# Nanobody mutations against a clostridial poly(A) polymerase

The surface covered by this nanobody combined the target's N-terminal strand, a neighbouring strand and loop, and one largely hydrophobic face of the C-terminal helix. The target was a poly(A) polymerase from Clostridia, possibly a single domain of it.

Target sequence: MMTLLNINNTDRFFSIVDGCAGPVTVQSSDGRKEDLRHNTLLRDLLTSSGDGSIAKIDLDCTDAGDASRMFKYMLEGA

Starting nanobody: QVQLQESGGGLVQAGGSLRLSCAASEHTLRILFAGWFRQAPGKEREFVAAIDWDDGKRYYADSVKGRFTISRDNAKRTQYLQMSSLKPEDTAVYYCAALYYPDSGRENFPNMYWGQGTQVTVSS

In silico complex, binder last:
Amino acid sequence: MMTLLNINNTDRFFSIVDGCAGPVTVQSSDGRKEDLRHNTLLRDLLTSSGDGSIAKIDLDCTDAGDASRMFKYMLEGA
Amino acid sequence: QVQLQESGGGLVQAGGSLRLSCAASEHTLRILFAGWFRQAPGKEREFVAAIDWDDGKRYYADSVKGRFTISRDNAKRTQYLQMSSLKPEDTAVYYCAALYYPDSGRENFPNMYWGQGTQVTVSS
Repeated sequence: MMTLLNINNTDRFFSIVDGCAGPVTVQSSDGRKEDLRHNTLLRDLLTSSGDGSIAKIDLDCTDAGDASRMFKYMLEGA
Repeated sequence: QVQLQESGGGLVQAGGSLRLSCAASEHTLRILFAGWFRQAPGKEREFVAAIDWDDGKRYYADSVKGRFTISRDNAKRTQYLQMSSLKPEDTAVYYCAALYYPDSGRENFPNMYWGQGTQVTVSS
């Protein structure tokens, strides 16, 4: 599990997620794990806060290359 | 499991310097990224600096660019944050973190570990 912080450009973040080679899973409040790729319902839930940004997200990404790209995106957007 | 331990925090006057260190207890797992985050009272935790362990590329939040330098010692499995020209706004608990490559014997995804945090207080 890795933590990403302060995701302000969520459209660009989700574009990177959709380009991942493997699943990018988040854990919902009921303990289920859902793949975030192409998942408009889950995205709407994650961005439903007042300003539409994501302050914190914990996710599992089986591909280390995918994880590296998402982590770099967060680092470059801070 | 991996344990990260920060050291080097404390009280310093504005314009001063501190060097934070973060040592990992585990030496067999491969590091993907290492970095520092901070959290001031009443604020969300925010990114400060990180280093790609494979190619050595360094990343900084805009608020610390030119003042902070991240570095690493591969042999000691230790990362460092040199903080210079400190401002009262830099006052926070600083957390080291490391993202590791998957461990095929346990879980098949990268895991991120956090230190306990070290207090940095910058007085005016």

All structures and binding outcomes here were computational predictions, and none was measured. Numbering runs sequentially along each chain and follows no antibody scheme.

At the start, the binder's CDR3 paired backbone to backbone with target M1, while CDR1, CDR2 and framework residues covered the helix around target F71 and L75. Each mutant was built from, and compared with, the working design, meaning the best so far.

## 1. L32→M

L32→M in CDR1 ranked higher than the start and became the working design. Leucine had only grazed A64 and S68 on the target helix, whereas methionine rested against S68, and binder P110 gained contact with target A64. The longer, unbranched side chain probably reached these small residues more easily.

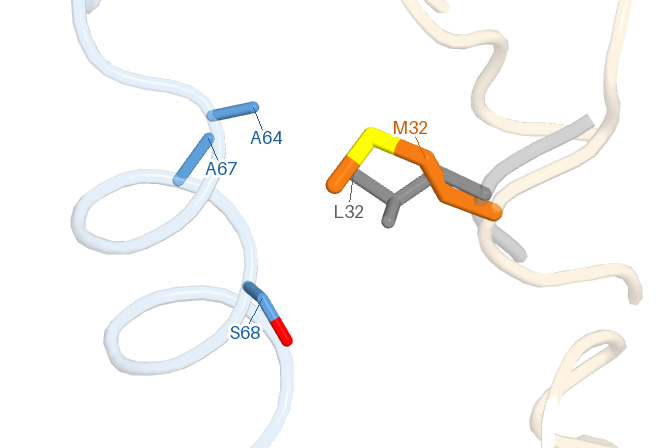
L32→M near target A64, A67 and S68, with the old side chain gray, the new one orange and target residues blue. Each close-up shows one of several predicted models, with close polar atoms joined by dashes; the text follows the consensus of the predictions, so the two can differ.

## 2. M112→L

M112→L in CDR3 ranked far worse and was dropped. Leucine kept the backbone hydrogen bond to target M1 and contacts with M2 and F71, but lost T3. Binder F33 and F37 also left target L75 and L5, respectively, and binder D52 lost its salt bridge to target K72. The branched side chain may have unsettled the wider interface.

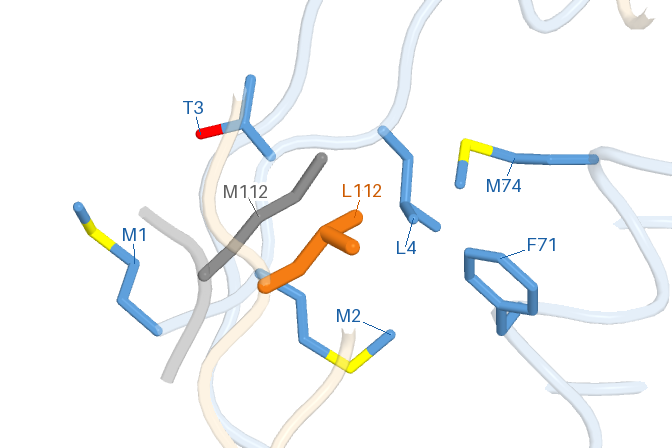
M112→L beside target M1, M2, T3, L4, F71 and M74.

## 3. P110→Y

P110→Y in CDR3 ranked better and joined M32 in the working design. Proline had touched target A64 and A67 and made a backbone hydrogen bond with M1. Tyrosine kept these, spread across T62 and D63, and hydrogen-bonded to the backbones of C61 and A64. Binder N108 also reached target T62.

The ring's broad surface and a backbone NH, which proline lacks, plausibly outweighed losing the D52 salt bridge and binder Y101's contact with target A64.

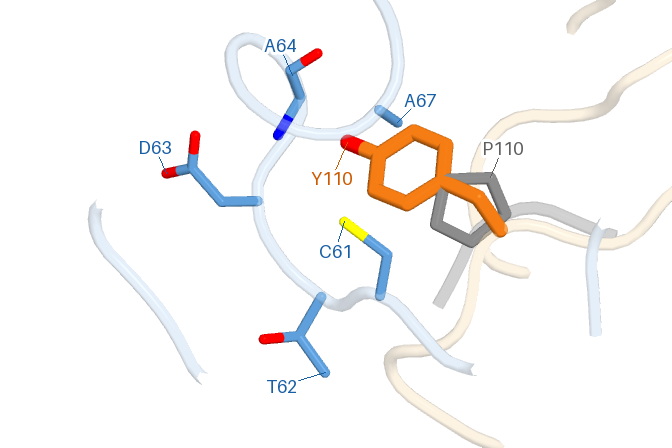
P110→Y beside target C61, T62, D63, A64 and A67.

## 4. M112→L with Y110 present

M112→L, now alongside Y110, ranked about level with the working design and was not kept. Leucine again lost target T3, and binder F33 and F37 lost the same contacts as before. This time, however, leucine reached target M74, binder A50 met F71, and binder E44 engaged N6 and N8. These gains, or anchoring by Y110, may have cushioned the mutation.

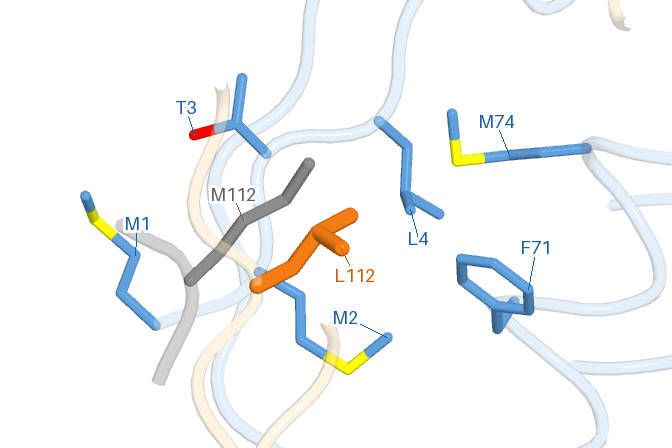
M112→L in the Y110 background, with target M1, M2, T3, L4, F71 and M74.

## 5. Y110→N

Y110→N ranked much lower, so tyrosine stayed. Asparagine merely brushed target M1, giving up the hydrogen bonds and all contact from C61 to A67. Binder N108 and F109 also came away from target T62, and F109 from D60. A small polar side chain apparently could not hold this part of CDR3 in place.

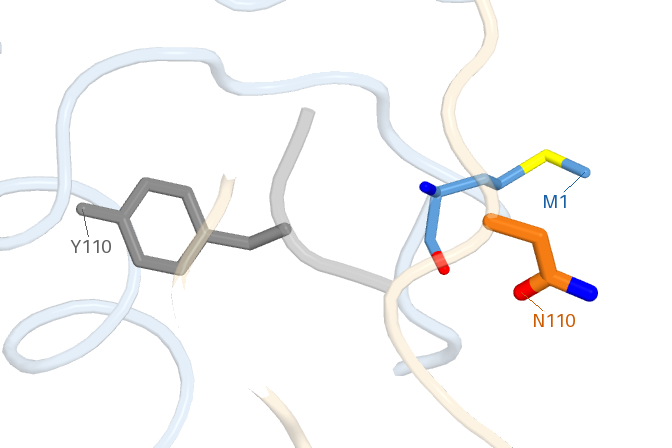
Y110→N near target M1, with the old binder overlaid on the new pose.

## 6. M112→D

M112→D was expected to hurt binding badly and was rejected. Aspartate retained the target's M1, M2 and T3 and added a hydrogen bond to the T3 backbone, but lost F71. The new bond probably could not repay the cost of placing a charge among hydrophobic side chains.

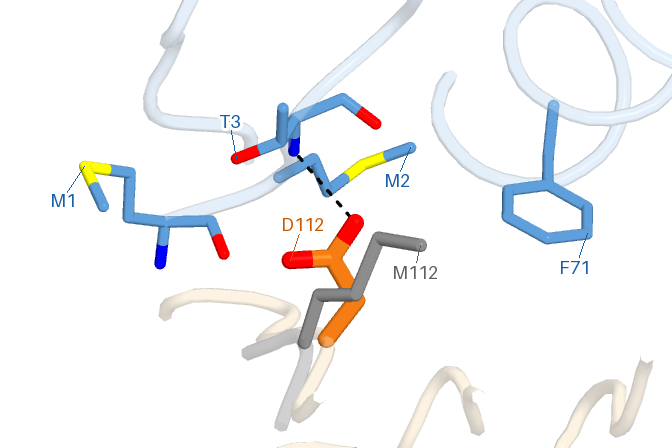
M112→D beside target M1, M2, T3 and F71.

## 7. N111→D

N111→D in CDR3 left the ranking essentially unchanged, and asparagine was retained. Both side chains hydrogen-bonded to the backbone of target M1. With similar shapes and an accepting oxygen each, they appeared interchangeable despite the charge.

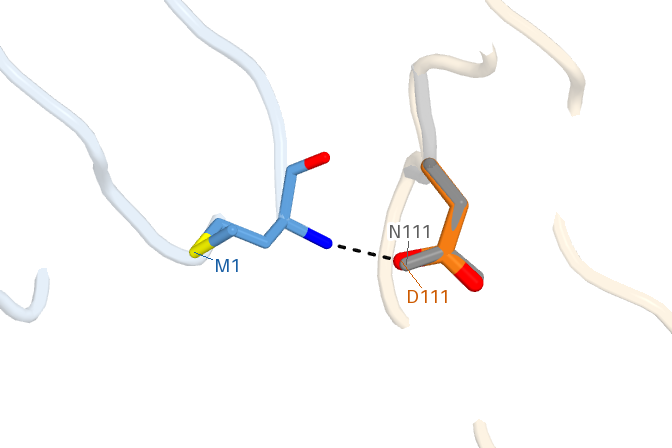
N111→D next to target M1.

## 8. Y110→D

Y110→D ranked far below the working design and was discarded. Like asparagine, aspartate kept only a glancing contact with target M1, and binder N108 and F109 lost their hold. Binder Y101 and P102 met target A64 without rescuing the result. Since the neutral amide also fared badly, losing the ring probably mattered more than adding charge.

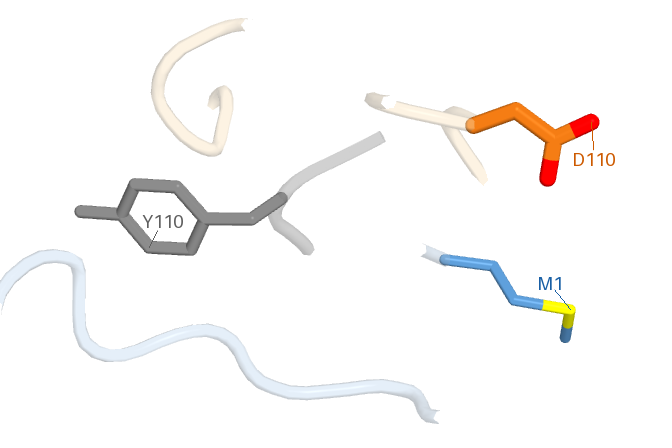
Y110→D near target M1, with the old binder overlaid on the new pose.

## 9. N111→M

N111→M ranked about the same and was not adopted. Methionine lost the hydrogen bond to the target's M1 backbone and scarcely touched that residue. That bond therefore seemed to contribute little, perhaps because water could satisfy the same groups.

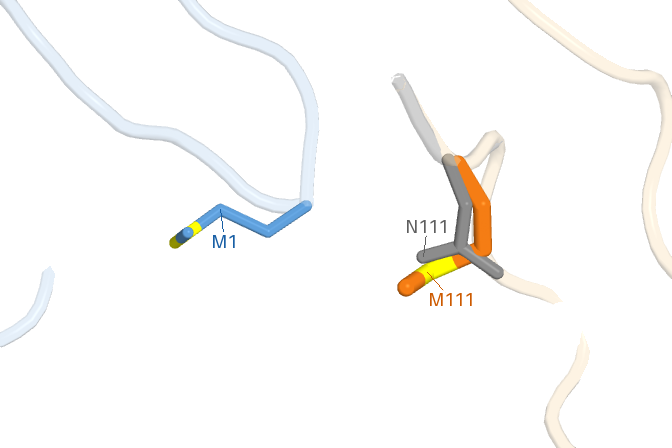
N111→M next to target M1.

## 10. L99→V

L99→V in CDR3 ranked lower, so leucine stayed. Valine still touched target M2 and F71, but binder M112 lost M2 and binder M32 lost target S68. Binder Y110 picked up M2 and the D52 salt bridge returned, to no net benefit. The shorter, β-branched side chain probably filled this hydrophobic space less well.

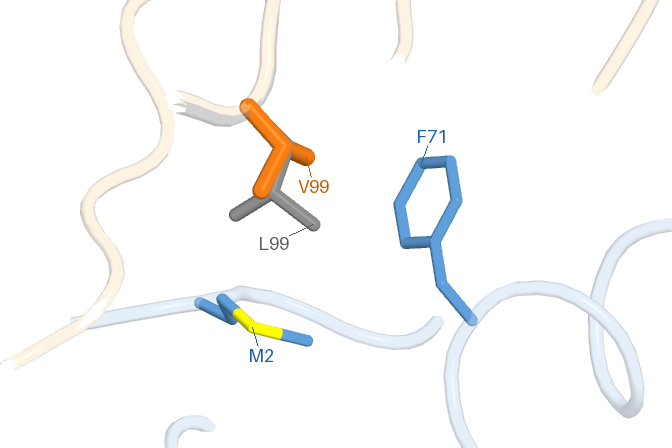
L99→V beside target M2 and F71.

## 11. Y110→F

With Y110→F the ranking held steady, and the working design kept tyrosine. Phenylalanine preserved the backbone bonds to target M1 and C61 and the contacts with T62, D63, A64 and A67. Only the hydrogen bond to the A64 backbone disappeared, suggesting that the ring mattered and the hydroxyl was dispensable.

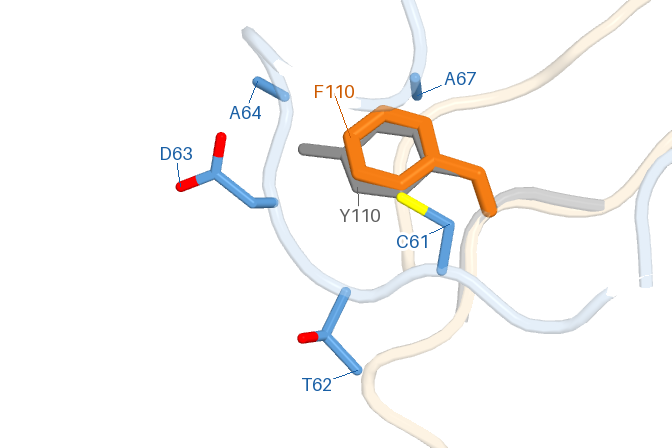
Y110→F beside target C61, T62, D63, A64 and A67.

## 12. Y101→F

Y101→F in CDR3 made no clear difference to the ranking and was not carried forward. Either ring lay only at the fringe of target A64, so the hydroxyl apparently had little to do. Binder F33 lost target S68 without evident cost.

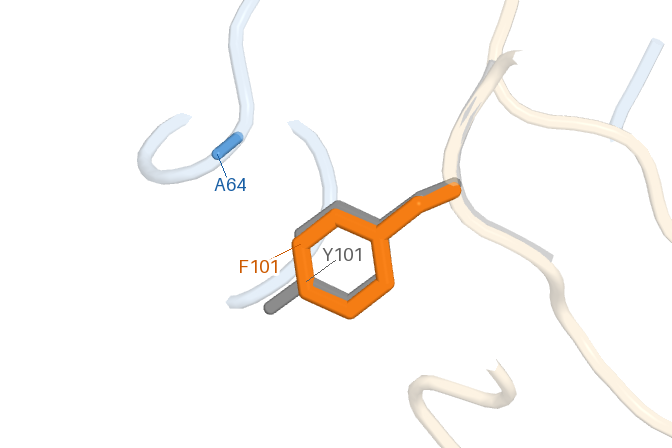
Y101→F near target A64.

## 13. L99→H

L99→H ranked far worse and was set aside. Histidine kept target M2 but lost F71, and binder M32 left target S68, although the D52 salt bridge re-formed. A flat, polar ring was probably a poor substitute for leucine between these nonpolar residues.

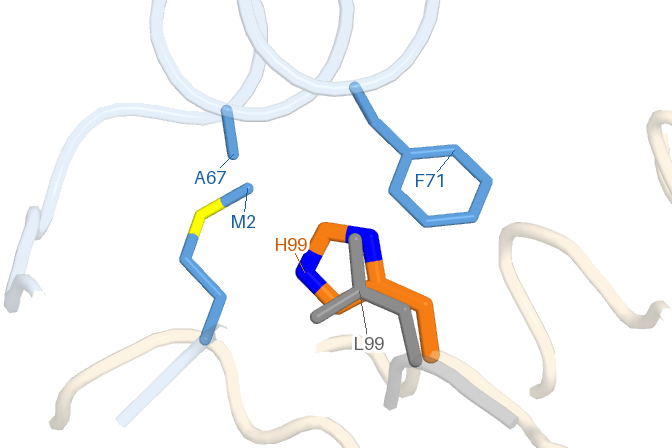
L99→H with target M2, A67 and F71.

## 14. L99→F

L99→F also ranked much lower, leaving leucine in place. Phenylalanine touched target M2 and F71 and added A67, but binder M32, F33 and M112 lost target A64, S68 and M2, respectively. The larger ring may have crowded its neighbours, so hydrophobicity alone did not seem sufficient.

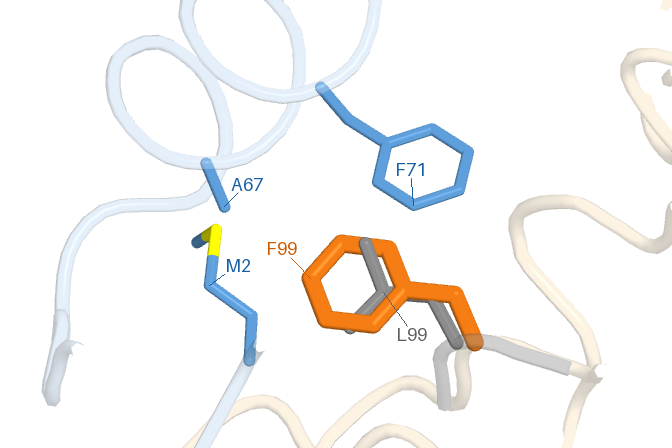
L99→F with target M2, A67 and F71.

## 15. Y110→W

Y110→W ranked far lower and was not kept. Tryptophan covered the same patch as tyrosine and exchanged the hydrogen bond to target A64 for bonds to the backbones of C61, T62 and D63. Binder F33 lost target S68, and binder W114 lost T3. These contacts did not readily explain so large a drop, though the bulkier ring may have strained the fit.

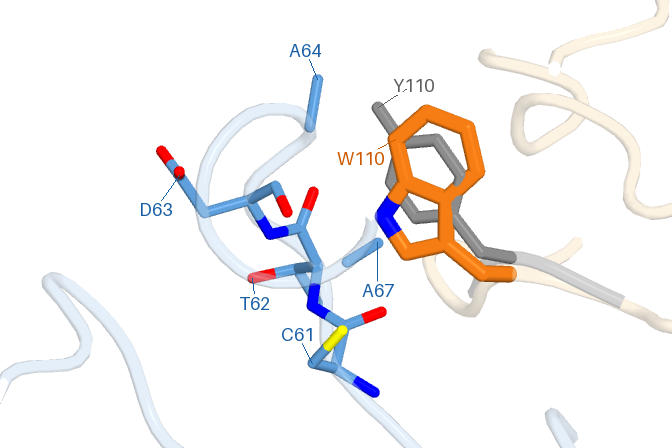
Y110→W beside target C61, T62, D63, A64 and A67.

## 16. L99→I

L99→I ranked worse, and leucine was retained. Isoleucine still met target M2 and F71, but, as with valine, binder M112 lost M2 while Y110 gained it and the D52 salt bridge returned. Binder M32 also left target S68. Because isoleucine matches leucine in size, the position of the branch was the likely problem.

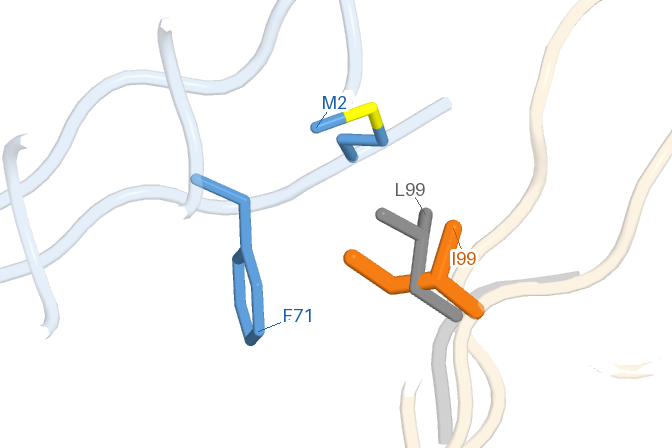
L99→I beside target M2 and F71.

## The resulting design

The best design was mutant 3, carrying L32→M/P110→Y. It ranked far above the start, and its interface was predicted with confidence.

Final nanobody: QVQLQESGGGLVQAGGSLRLSCAASEHTLRIMFAGWFRQAPGKEREFVAAIDWDDGKRYYADSVKGRFTISRDNAKRTQYLQMSSLKPEDTAVYYCAALYYPDSGRENFYNMYWGQGTQVTVSS

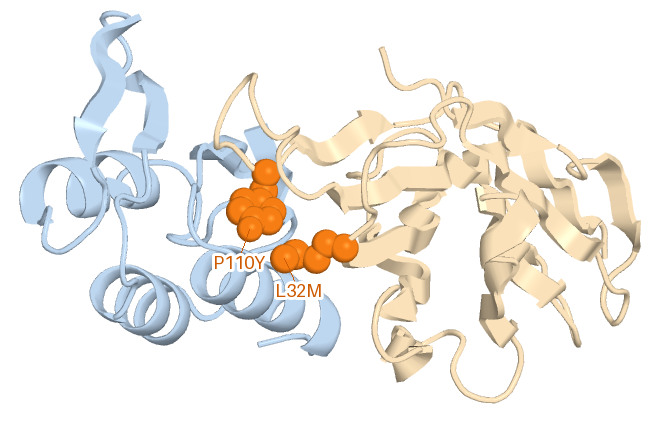
The final complex, with the target pale blue, the binder pale orange and side chains that differ from the start as orange spheres.

## What this target wants

The predictions favored a CDR3 that paired with the backbones of target M1 and C61 and laid a six-membered aromatic ring over T62, D63, A64 and A67. Tyrosine or phenylalanine served at binder position 110, whereas small polar residues and tryptophan did not.

Around target M2 and F71, they favored closely fitted aliphatic side chains. Binder position 99 preferred leucine to both β-branched residues and rings. Position 112 suited methionine, tolerated leucine only with Y110 present, and rejected aspartate. At the target's A64 and S68, methionine was preferred to leucine at binder position 32.

Binder F33, F37, F47 and Y59 supplied aromatic cover for the target helix but were never varied. Positions 101 and 111 tolerated the mutations tried. Extra hydrogen bonds or a restored salt bridge to target K72 did not rescue mutants, so the predictions favored preserving hydrophobic fit over trading it for polar contacts.